# Shaping a minibinder against an alpha-L-rhamnosidase domain protein

The target is an alpha-L-rhamnosidase C-terminal domain-containing protein from Actinomycetes.

Target sequence: MLSHLRHVEGLLSPGGLWDRGFQFGDWLDPDAPPDDPAAAKADRTLVATACLHRSAKLTAETARILGRSSEMAEIERLRDATREAFRTAFVDDEAQRPRNHCETAYALALAFDLLDPDEIGWAGSRLAELVEANGHRIATGFAGTPCILEAPSRSGQLATAGRLLLQTECPSWLYPVTMGATTVWERWDSMLPDGSINPGEMTSFNHYALGAVADWMHRDLAGLAPAEPGYRRVTIAPQPVTGVEWAKAELDSPHGRIAVGWSREGDRLLLDVALPPGVTADVSVGDLDVHVAAGVHRLSASLDRTLPRTRTL

Starting binder sequence: MKKRAYVLVYSKEKGFVIAADLPNARLAVFSKDTGFILGAADDEDFEDAREDVKTVEEFVKELEKR

In silico complex, binder last:
Amino acid sequence: MLSHLRHVEGLLSPGGLWDRGFQFGDWLDPDAPPDDPAAAKADRTLVATACLHRSAKLTAETARILGRSSEMAEIERLRDATREAFRTAFVDDEAQRPRNHCETAYALALAFDLLDPDEIGWAGSRLAELVEANGHRIATGFAGTPCILEAPSRSGQLATAGRLLLQTECPSWLYPVTMGATTVWERWDSMLPDGSINPGEMTSFNHYALGAVADWMHRDLAGLAPAEPGYRRVTIAPQPVTGVEWAKAELDSPHGRIAVGWSREGDRLLLDVALPPGVTADVSVGDLDVHVAAGVHRLSASLDRTLPRTRTL
Amino acid sequence: MKKRAYVLVYSKEKGFVIAADLPNARLAVFSKDTGFILGAADDEDFEDAREDVKTVEEFVKELEKR
């Protein structure tokens, strides 16, 4: 990882943008012409620089965990420089929108920590407007699709994320289910006869997009996410979208099975939590905000926003 | 030995359960009317997801009785 980051750092513009070399960008954008899947709405430099920032950020976190202080400082400089470059080139505070007004640009900016706290609200609102204007169908390519549920769900636009998930019209995650056959993703596979993506490569694209949706359903919709590496402490913060009556997530952690299940009727939510010995959880949903130890917990919350949240010290 | 990391999501309005298996990056949908399945990789992944959906439906029915 670090040698790759150093190589890419040598390719950056004086302003810190990754604008040199071949870039796939937001490949297979649904609005791209069938014979030019690289002709996406998102700017290739925007996508490349955003992804480099994410790579540097994740590498810095890994270096911190491993205690590699000299390598960490180098990586953190790249993380910070790529964030600065992205913001200078693509963020327009006066117009309250990125300079590349499309779903992928907002999704990457929100998901990859490229916005300041006071920018999240308007960016989320702009993303939701674009998604609604497209009928809550997928309008992102390869780079944006893994982020398109996370971005609205973490910027005050949970209803938008829910509608994207539950959409059955093409393009959507659920469209293949309604058709019973291969989908729009295989349609793109047939467009590259001389440099064509083989079935294995298209399978990898589909798995990546499906993995991101599965991760969001687990971490955000059902609400089970780690608070620490190794799952000694977890967060349980379900986001019960309208149109979903119950969700359940289970995983086999190093400490044993962790299970979370919720069901709702109107503004009331019932939550079941099962934690193996050595695992604790921070539970936050509706008016519920508690810390729980290992064991089985049966909790309830009101989702009514007019009620005060219960707080525990 | 299979690592278990599933999520199951029910929509009454749509009339289906969405099942997701994180280790295998698969998504499946179980309809009350059709039971149709979309697998991402292998037929083997399909059978595990179907069993989990059945178990969760029984679990939810038990909760609703209380």

Structures and effects alike are computational: a prediction, not an assay, decides each outcome.

## The binder's first and third strands

Step 1 mutates binder valine 7 to isoleucine and leucine 27 to threonine, which renders predicted binding weaker. Val7 originally rests against target Met217, His218 and Ala249, and Leu27 against target Leu210. The variant cannot be placed reliably, so its contacts are unknown. Isoleucine may crowd the first site, or polar threonine may cover the second poorly. The starting design remains the running best.

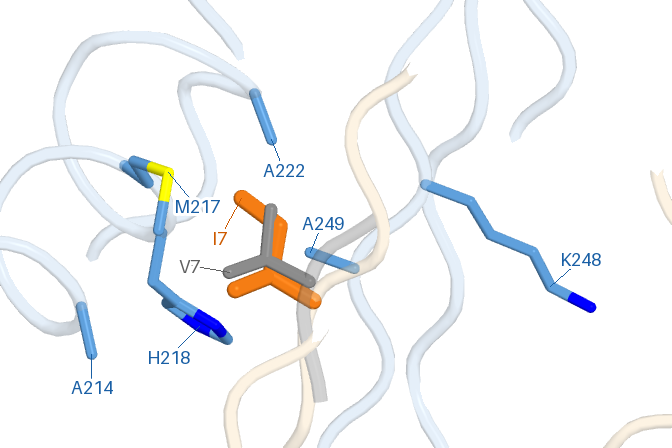
Valine 7 to isoleucine near target Met217, His218 and Ala249, with the old side chain gray, the new one orange and target residues blue. Here and below, any dashes link polar atoms that lie close in one sampled model; a bond that most other predictions lack is treated as absent in the text.

Step 2 compares tyrosine 10 to phenylalanine with the running best, and the prediction is worse. Binder Tyr10 pairs its backbone with target Glu245 and Trp246 and also lies against both. Phenylalanine lacks only the hydroxyl, yet the variant's binding position becomes uncertain. The hydroxyl appears to matter, although the backbone hydrogen bonds do not explain why.

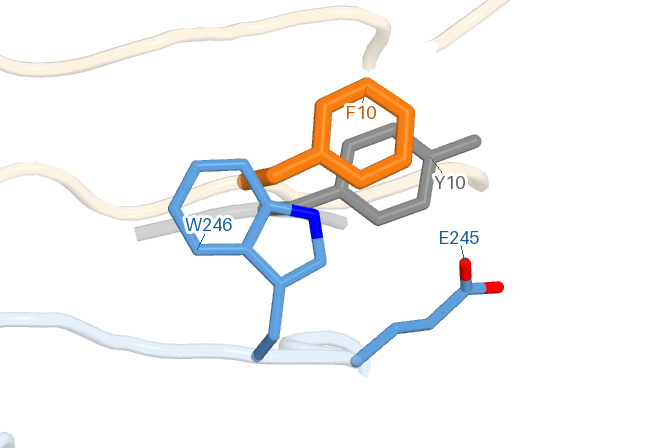
Tyrosine 10 to phenylalanine beside target Glu245 and Trp246.

For step 3, consider tyrosine 10 to isoleucine. It hurts predicted binding, and no dependable complex emerges. A branched aliphatic side chain may be a poor substitute for a flat, polar-tipped ring beside target Glu245 and Trp246. Tyr10 stays.

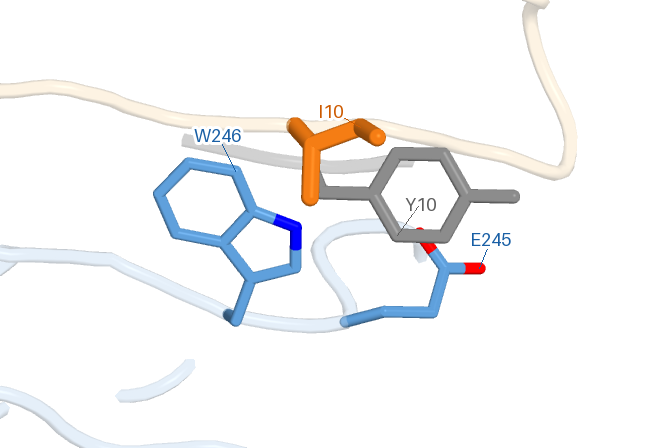
Tyrosine 10 to isoleucine beside target Glu245 and Trp246.

## The binder's helices

In step 4, glutamate 47 to lysine makes the design a stronger predicted binder. Neither residue, on the first helix, holds a steady contact with the target, so contacts do not explain the gain. The charge reversal might act through longer-range electrostatics or the binder's own fold. Lys47 is carried forward.

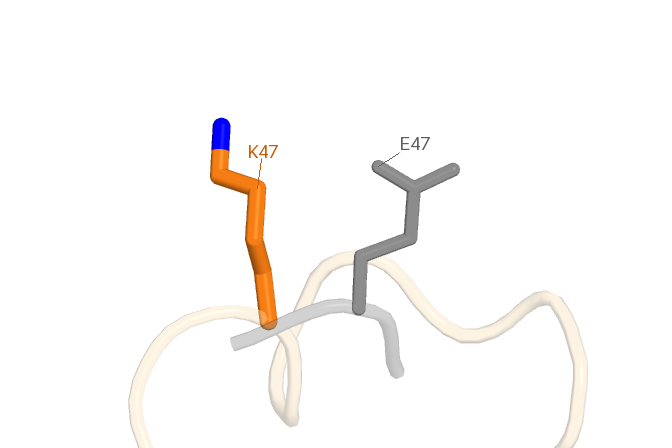
Glutamate 47 to lysine, with no target residue near enough to draw.

Step 5 sets phenylalanine 59 to isoleucine against the running best, and the computed result is far worse. Binder Phe59, on the second helix, leans on target Trp246, whereas the variant has no well-defined placement. In this design the ring may help seat the helix, though that need not hold in every sequence context. The mutation is dropped.

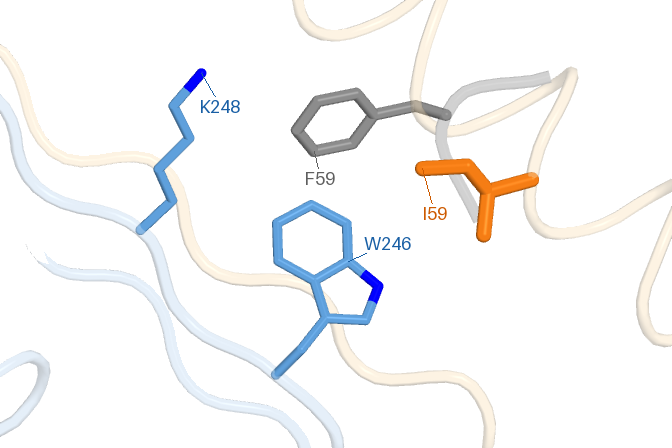
Phenylalanine 59 to isoleucine near target Trp246 and Lys248, with the variant laid onto the earlier design's pose.

## The first strand and its surroundings

Step 6 turns to leucine 8 to phenylalanine. It weakens modelled binding. Binder Leu8 touches target Trp246 and forms a backbone hydrogen bond with target Lys248. The variant's geometry is too uncertain to read, but the ring may fit less well among its present neighbours. The running best keeps Leu8.

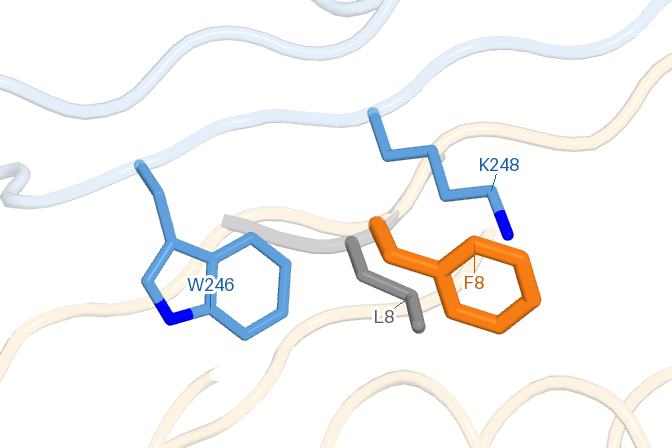
Leucine 8 to phenylalanine beside target Trp246 and Lys248.

In step 7, tyrosine 10 to arginine, lysine 14 to leucine and isoleucine 18 to leucine together render predicted binding far weaker. Beforehand, Tyr10 lies on target Glu245 and Trp246, the loop residue Lys14 meets target Leu166, and Ile18, on the second strand, nestles among target Leu165, Leu174 and Met217. No trustworthy arrangement is found afterward. Losing Tyr10 is a plausible cause, given steps 2 and 3, but either leucine could add to the damage. None is kept.

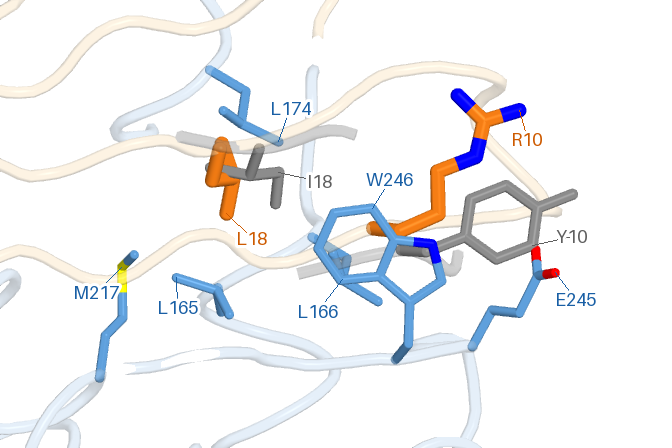
Tyrosine 10 to arginine and isoleucine 18 to leucine, with target Leu165, Leu174, Met217, Glu245 and Trp246.

Step 8 weighs arginine 4 to lysine against the running best, and the prediction is worse. Both loop residues hydrogen-bond through their backbone to target Asp252, and lysine even avoids a close approach of like charges with target Arg257. Elsewhere, binder Phe16 and Val29 gain contacts with target Val177 and Leu174 respectively, while binder Ala20 loses target Met217. These mixed shifts offer no clear explanation, and Arg4 stays.

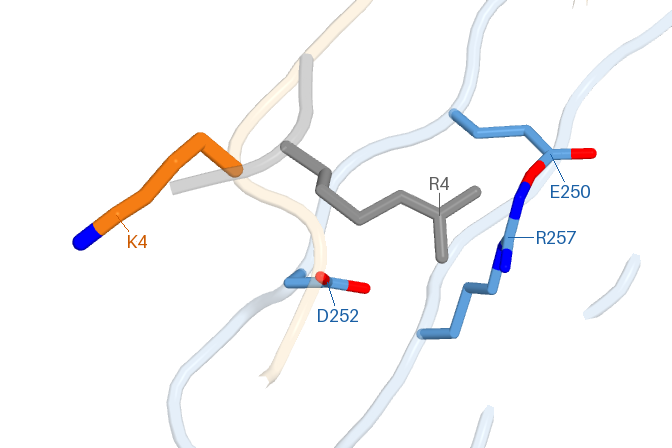
Arginine 4 to lysine near target Glu250, Asp252 and Arg257.

For step 9, take arginine 4 to aspartate, leucine 8 to valine and valine 9 to methionine. The combination hurts predicted binding and leaves the complex unresolved. Aspartate could in principle complement target Arg257. However, valine offers less reach toward target Trp246, and methionine may crowd the hydrophobic pocket of target Met217, Leu221 and Val244 that holds binder Val9. All three are discarded.

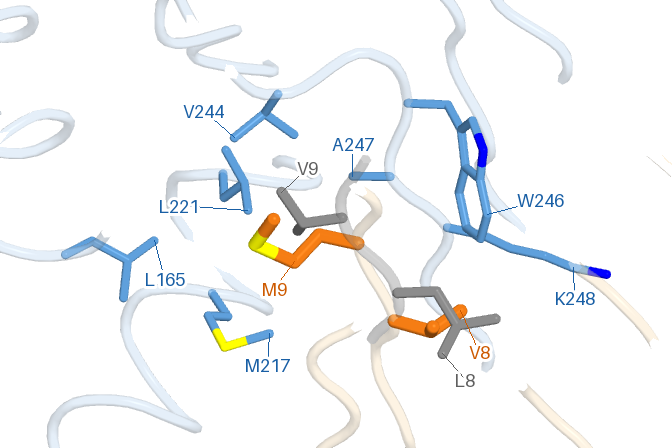
Valine 9 to methionine and leucine 8 to valine among target Met217, Leu221, Val244, Trp246 and Lys248.

## The third strand and the loops

In step 10, asparagine 24 to threonine, alanine 25 to glycine and alanine 40 to serine render predicted binding stronger. Asn24 only grazes target His207, and Thr24 has no lasting partner. Ala25 sits against target His207 and Leu210, whereas Gly25 merely brushes target Ala214. Ser40 adds a faint touch with target Thr182.

Local packing thus decreases, but binder Arg4 and Val56 gain contacts with target Arg257 and Trp246 respectively. Glycine's flexibility may let the binder settle differently, although no single mutation can be credited. All three enter the running best.

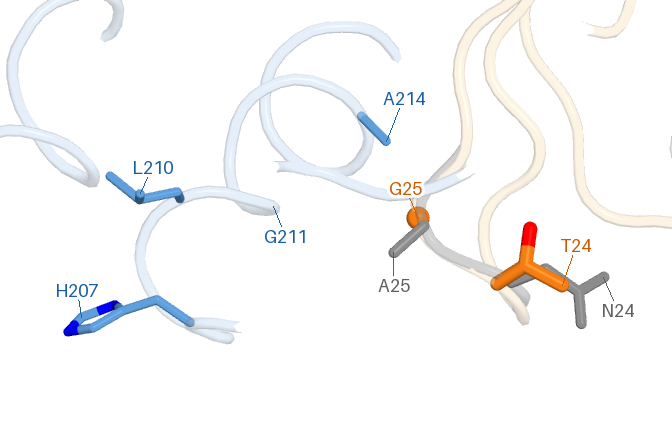
Alanine 25 to glycine and asparagine 24 to threonine near target His207, Leu210, Gly211 and Ala214.

## Around the target's Trp246 strand

Step 11 compares phenylalanine 59 to valine with the running best, and the prediction is about equivalent. Valine gives up the ring's contact with target Trp246, and binder Arg4 loses its packing against target Asp252. The ring therefore seems dispensable here. The contrast with step 5 could reflect the different replacement or the intervening mutations. With no gain, Phe59 stays.

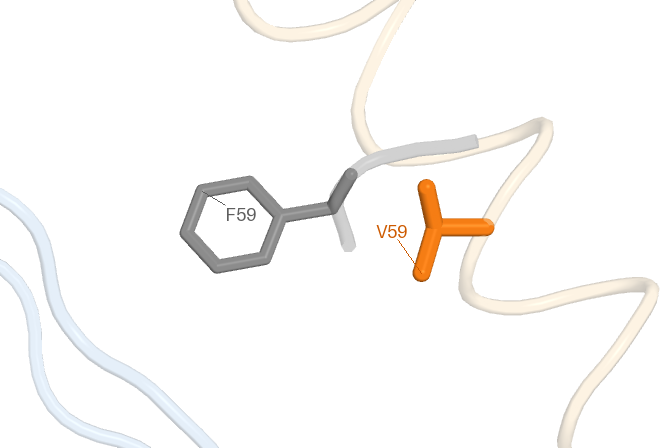
Phenylalanine 59 to valine, with the old binder laid onto the new pose and no target residue near enough to draw.

For step 12, consider leucine 8 to phenylalanine, valine 9 to methionine and arginine 26 to tyrosine. Together they greatly hurt predicted binding. Phe8 keeps leucine's contacts, and Met9 occupies valine's pocket while also reaching target Ala247. Tyr26 loses the hydrogen bond that arginine makes to the backbone of target Thr182.

Binder Leu22 gains target Asp215, but binder Arg4, Ser11 and Ile18 lose their packing with target Arg257, Leu166 and Leu174 respectively. The missing hydrogen bond, or displacement by the longer methionine, may be responsible. The set is rejected.

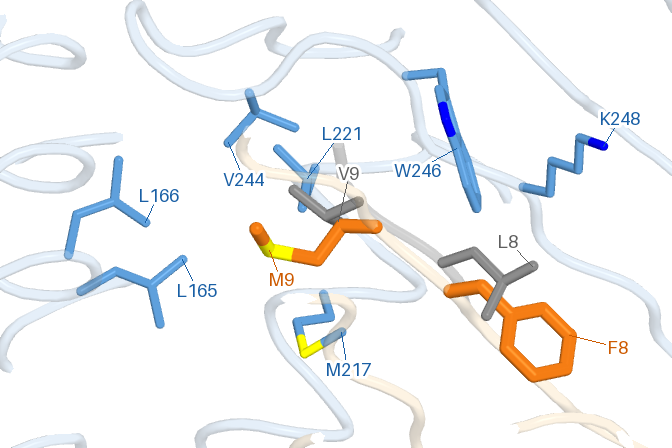
Valine 9 to methionine and leucine 8 to phenylalanine among target Met217, Leu221, Val244, Trp246 and Lys248.

In step 13, leucine 8 to phenylalanine and valine 56 to tyrosine make the design a stronger predicted binder. Val56, on the second helix, touches only target Trp246. Tyr56 keeps that contact and extends across target Gly261, Trp262, Ser263 and Asp272, hydrogen-bonding to Asp272 and to the backbones of Gly261 and Trp262. A ring with a polar tip suits this mixed surface.

Phe8 adds packing against target Lys248. Binder Leu22, Asp52 and Phe59 gain contacts with target Asp215, Lys248 and Glu250 respectively, while binder Arg4 releases target Asp252. Since Phe8 alone is unfavorable in step 6, Tyr56 is the likelier source of the gain, but it is never tested alone. Both are carried forward.

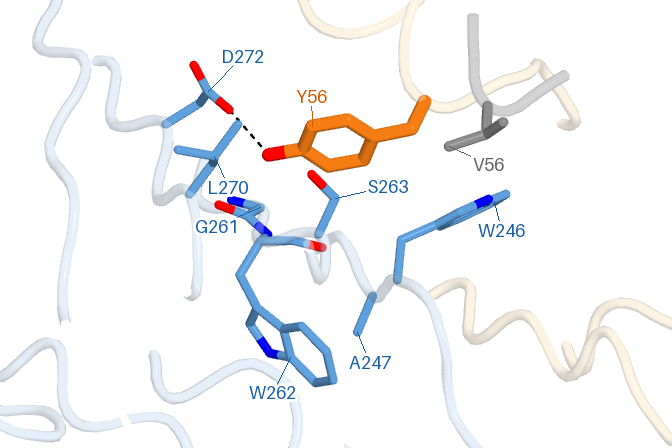
Valine 56 to tyrosine near target Trp246, Gly261, Trp262, Ser263 and Asp272, with the old binder laid onto the new pose.

## The binder's strands and C-terminal loop

Step 14 sets phenylalanine 16 to glutamine and glycine 25 to serine against the running best, and the computed result is far worse. Binder Phe16 covers target Leu166, Thr168 and Leu174, whereas Gln16 scarcely reaches Leu174. Ser25 makes the same glancing contacts as glycine. Among other shifts, binder Arg4 regains a backbone bond with target Asp252, while binder Phe8 loses its packing and Asp52 its hydrogen bond with target Lys248. Uncovering a largely nonpolar patch is the likeliest cause, though serine may also restrict the backbone. Neither is kept.

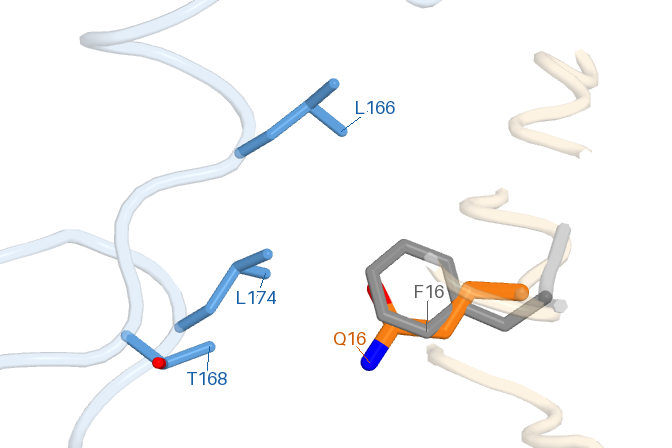
Phenylalanine 16 to glutamine beside target Leu166, Thr168 and Leu174.

Step 15 takes up tyrosine 10 to threonine and arginine 66 to tryptophan. The pair sharply weakens modelled binding. Thr10 still touches and hydrogen-bonds to target Glu245, but loses the backbone pairing and the contact with target Trp246. Neighbouring binder Ser11 loses its bond to target Gly243. At the C-terminus, Trp66 trades a salt bridge with target Glu250 for packing against target Arg257, Ala259 and Ala274. That new surface apparently cannot repay the loosened strand and lost charge pair, and both mutations are dropped.

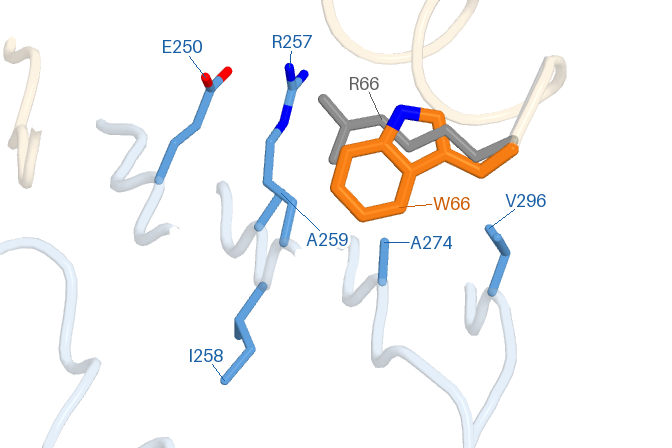
Arginine 66 to tryptophan near target Glu250, Arg257, Ala259 and Ala274.

## The interface as a whole

The best design comes from step 13. It carries Phe8, Thr24, Gly25, Ser40, Lys47 and Tyr56, has a confidently modelled interface, and is predicted to bind far better than the start.

Final binder sequence: MKKRAYVFVYSKEKGFVIAADLPTGRLAVFSKDTGFILGSADDEDFKDAREDVKTYEEFVKELEKR

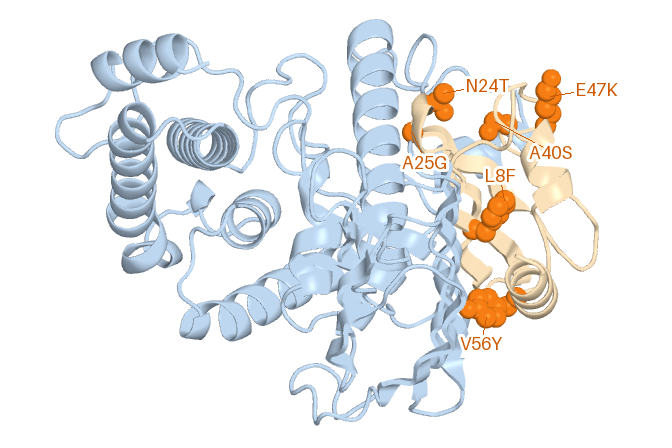
The final complex, with the target pale blue, the binder pale orange and side chains that differ from the start as orange spheres.

The predictions favor a binder strand that pairs, through positions 8 and 10, with the backbone of target Glu245, Trp246 and Lys248. Tyrosine is preferred at binder position 10, with compact valines at 7 and 9 facing the surface around target Met217. Binder Phe16 and Ile18 cover the hydrophobic patch around target Leu174. Tyrosine at binder position 56, alongside Phe8, extends the interface to target Gly261, Trp262 and Asp272. Lys47 is also favored, as are Thr24, Gly25 and Ser40 together, despite little direct contact.

The predictions disfavor replacing binder Tyr10, exchanging Arg4 for lysine, introducing Phe8 alone or placing isoleucine at 59. With less certainty, because these mutations come in groups, they also argue against methionine at 9, a polar side chain at 16, and giving up the polar contacts of binder Arg26 and Arg66.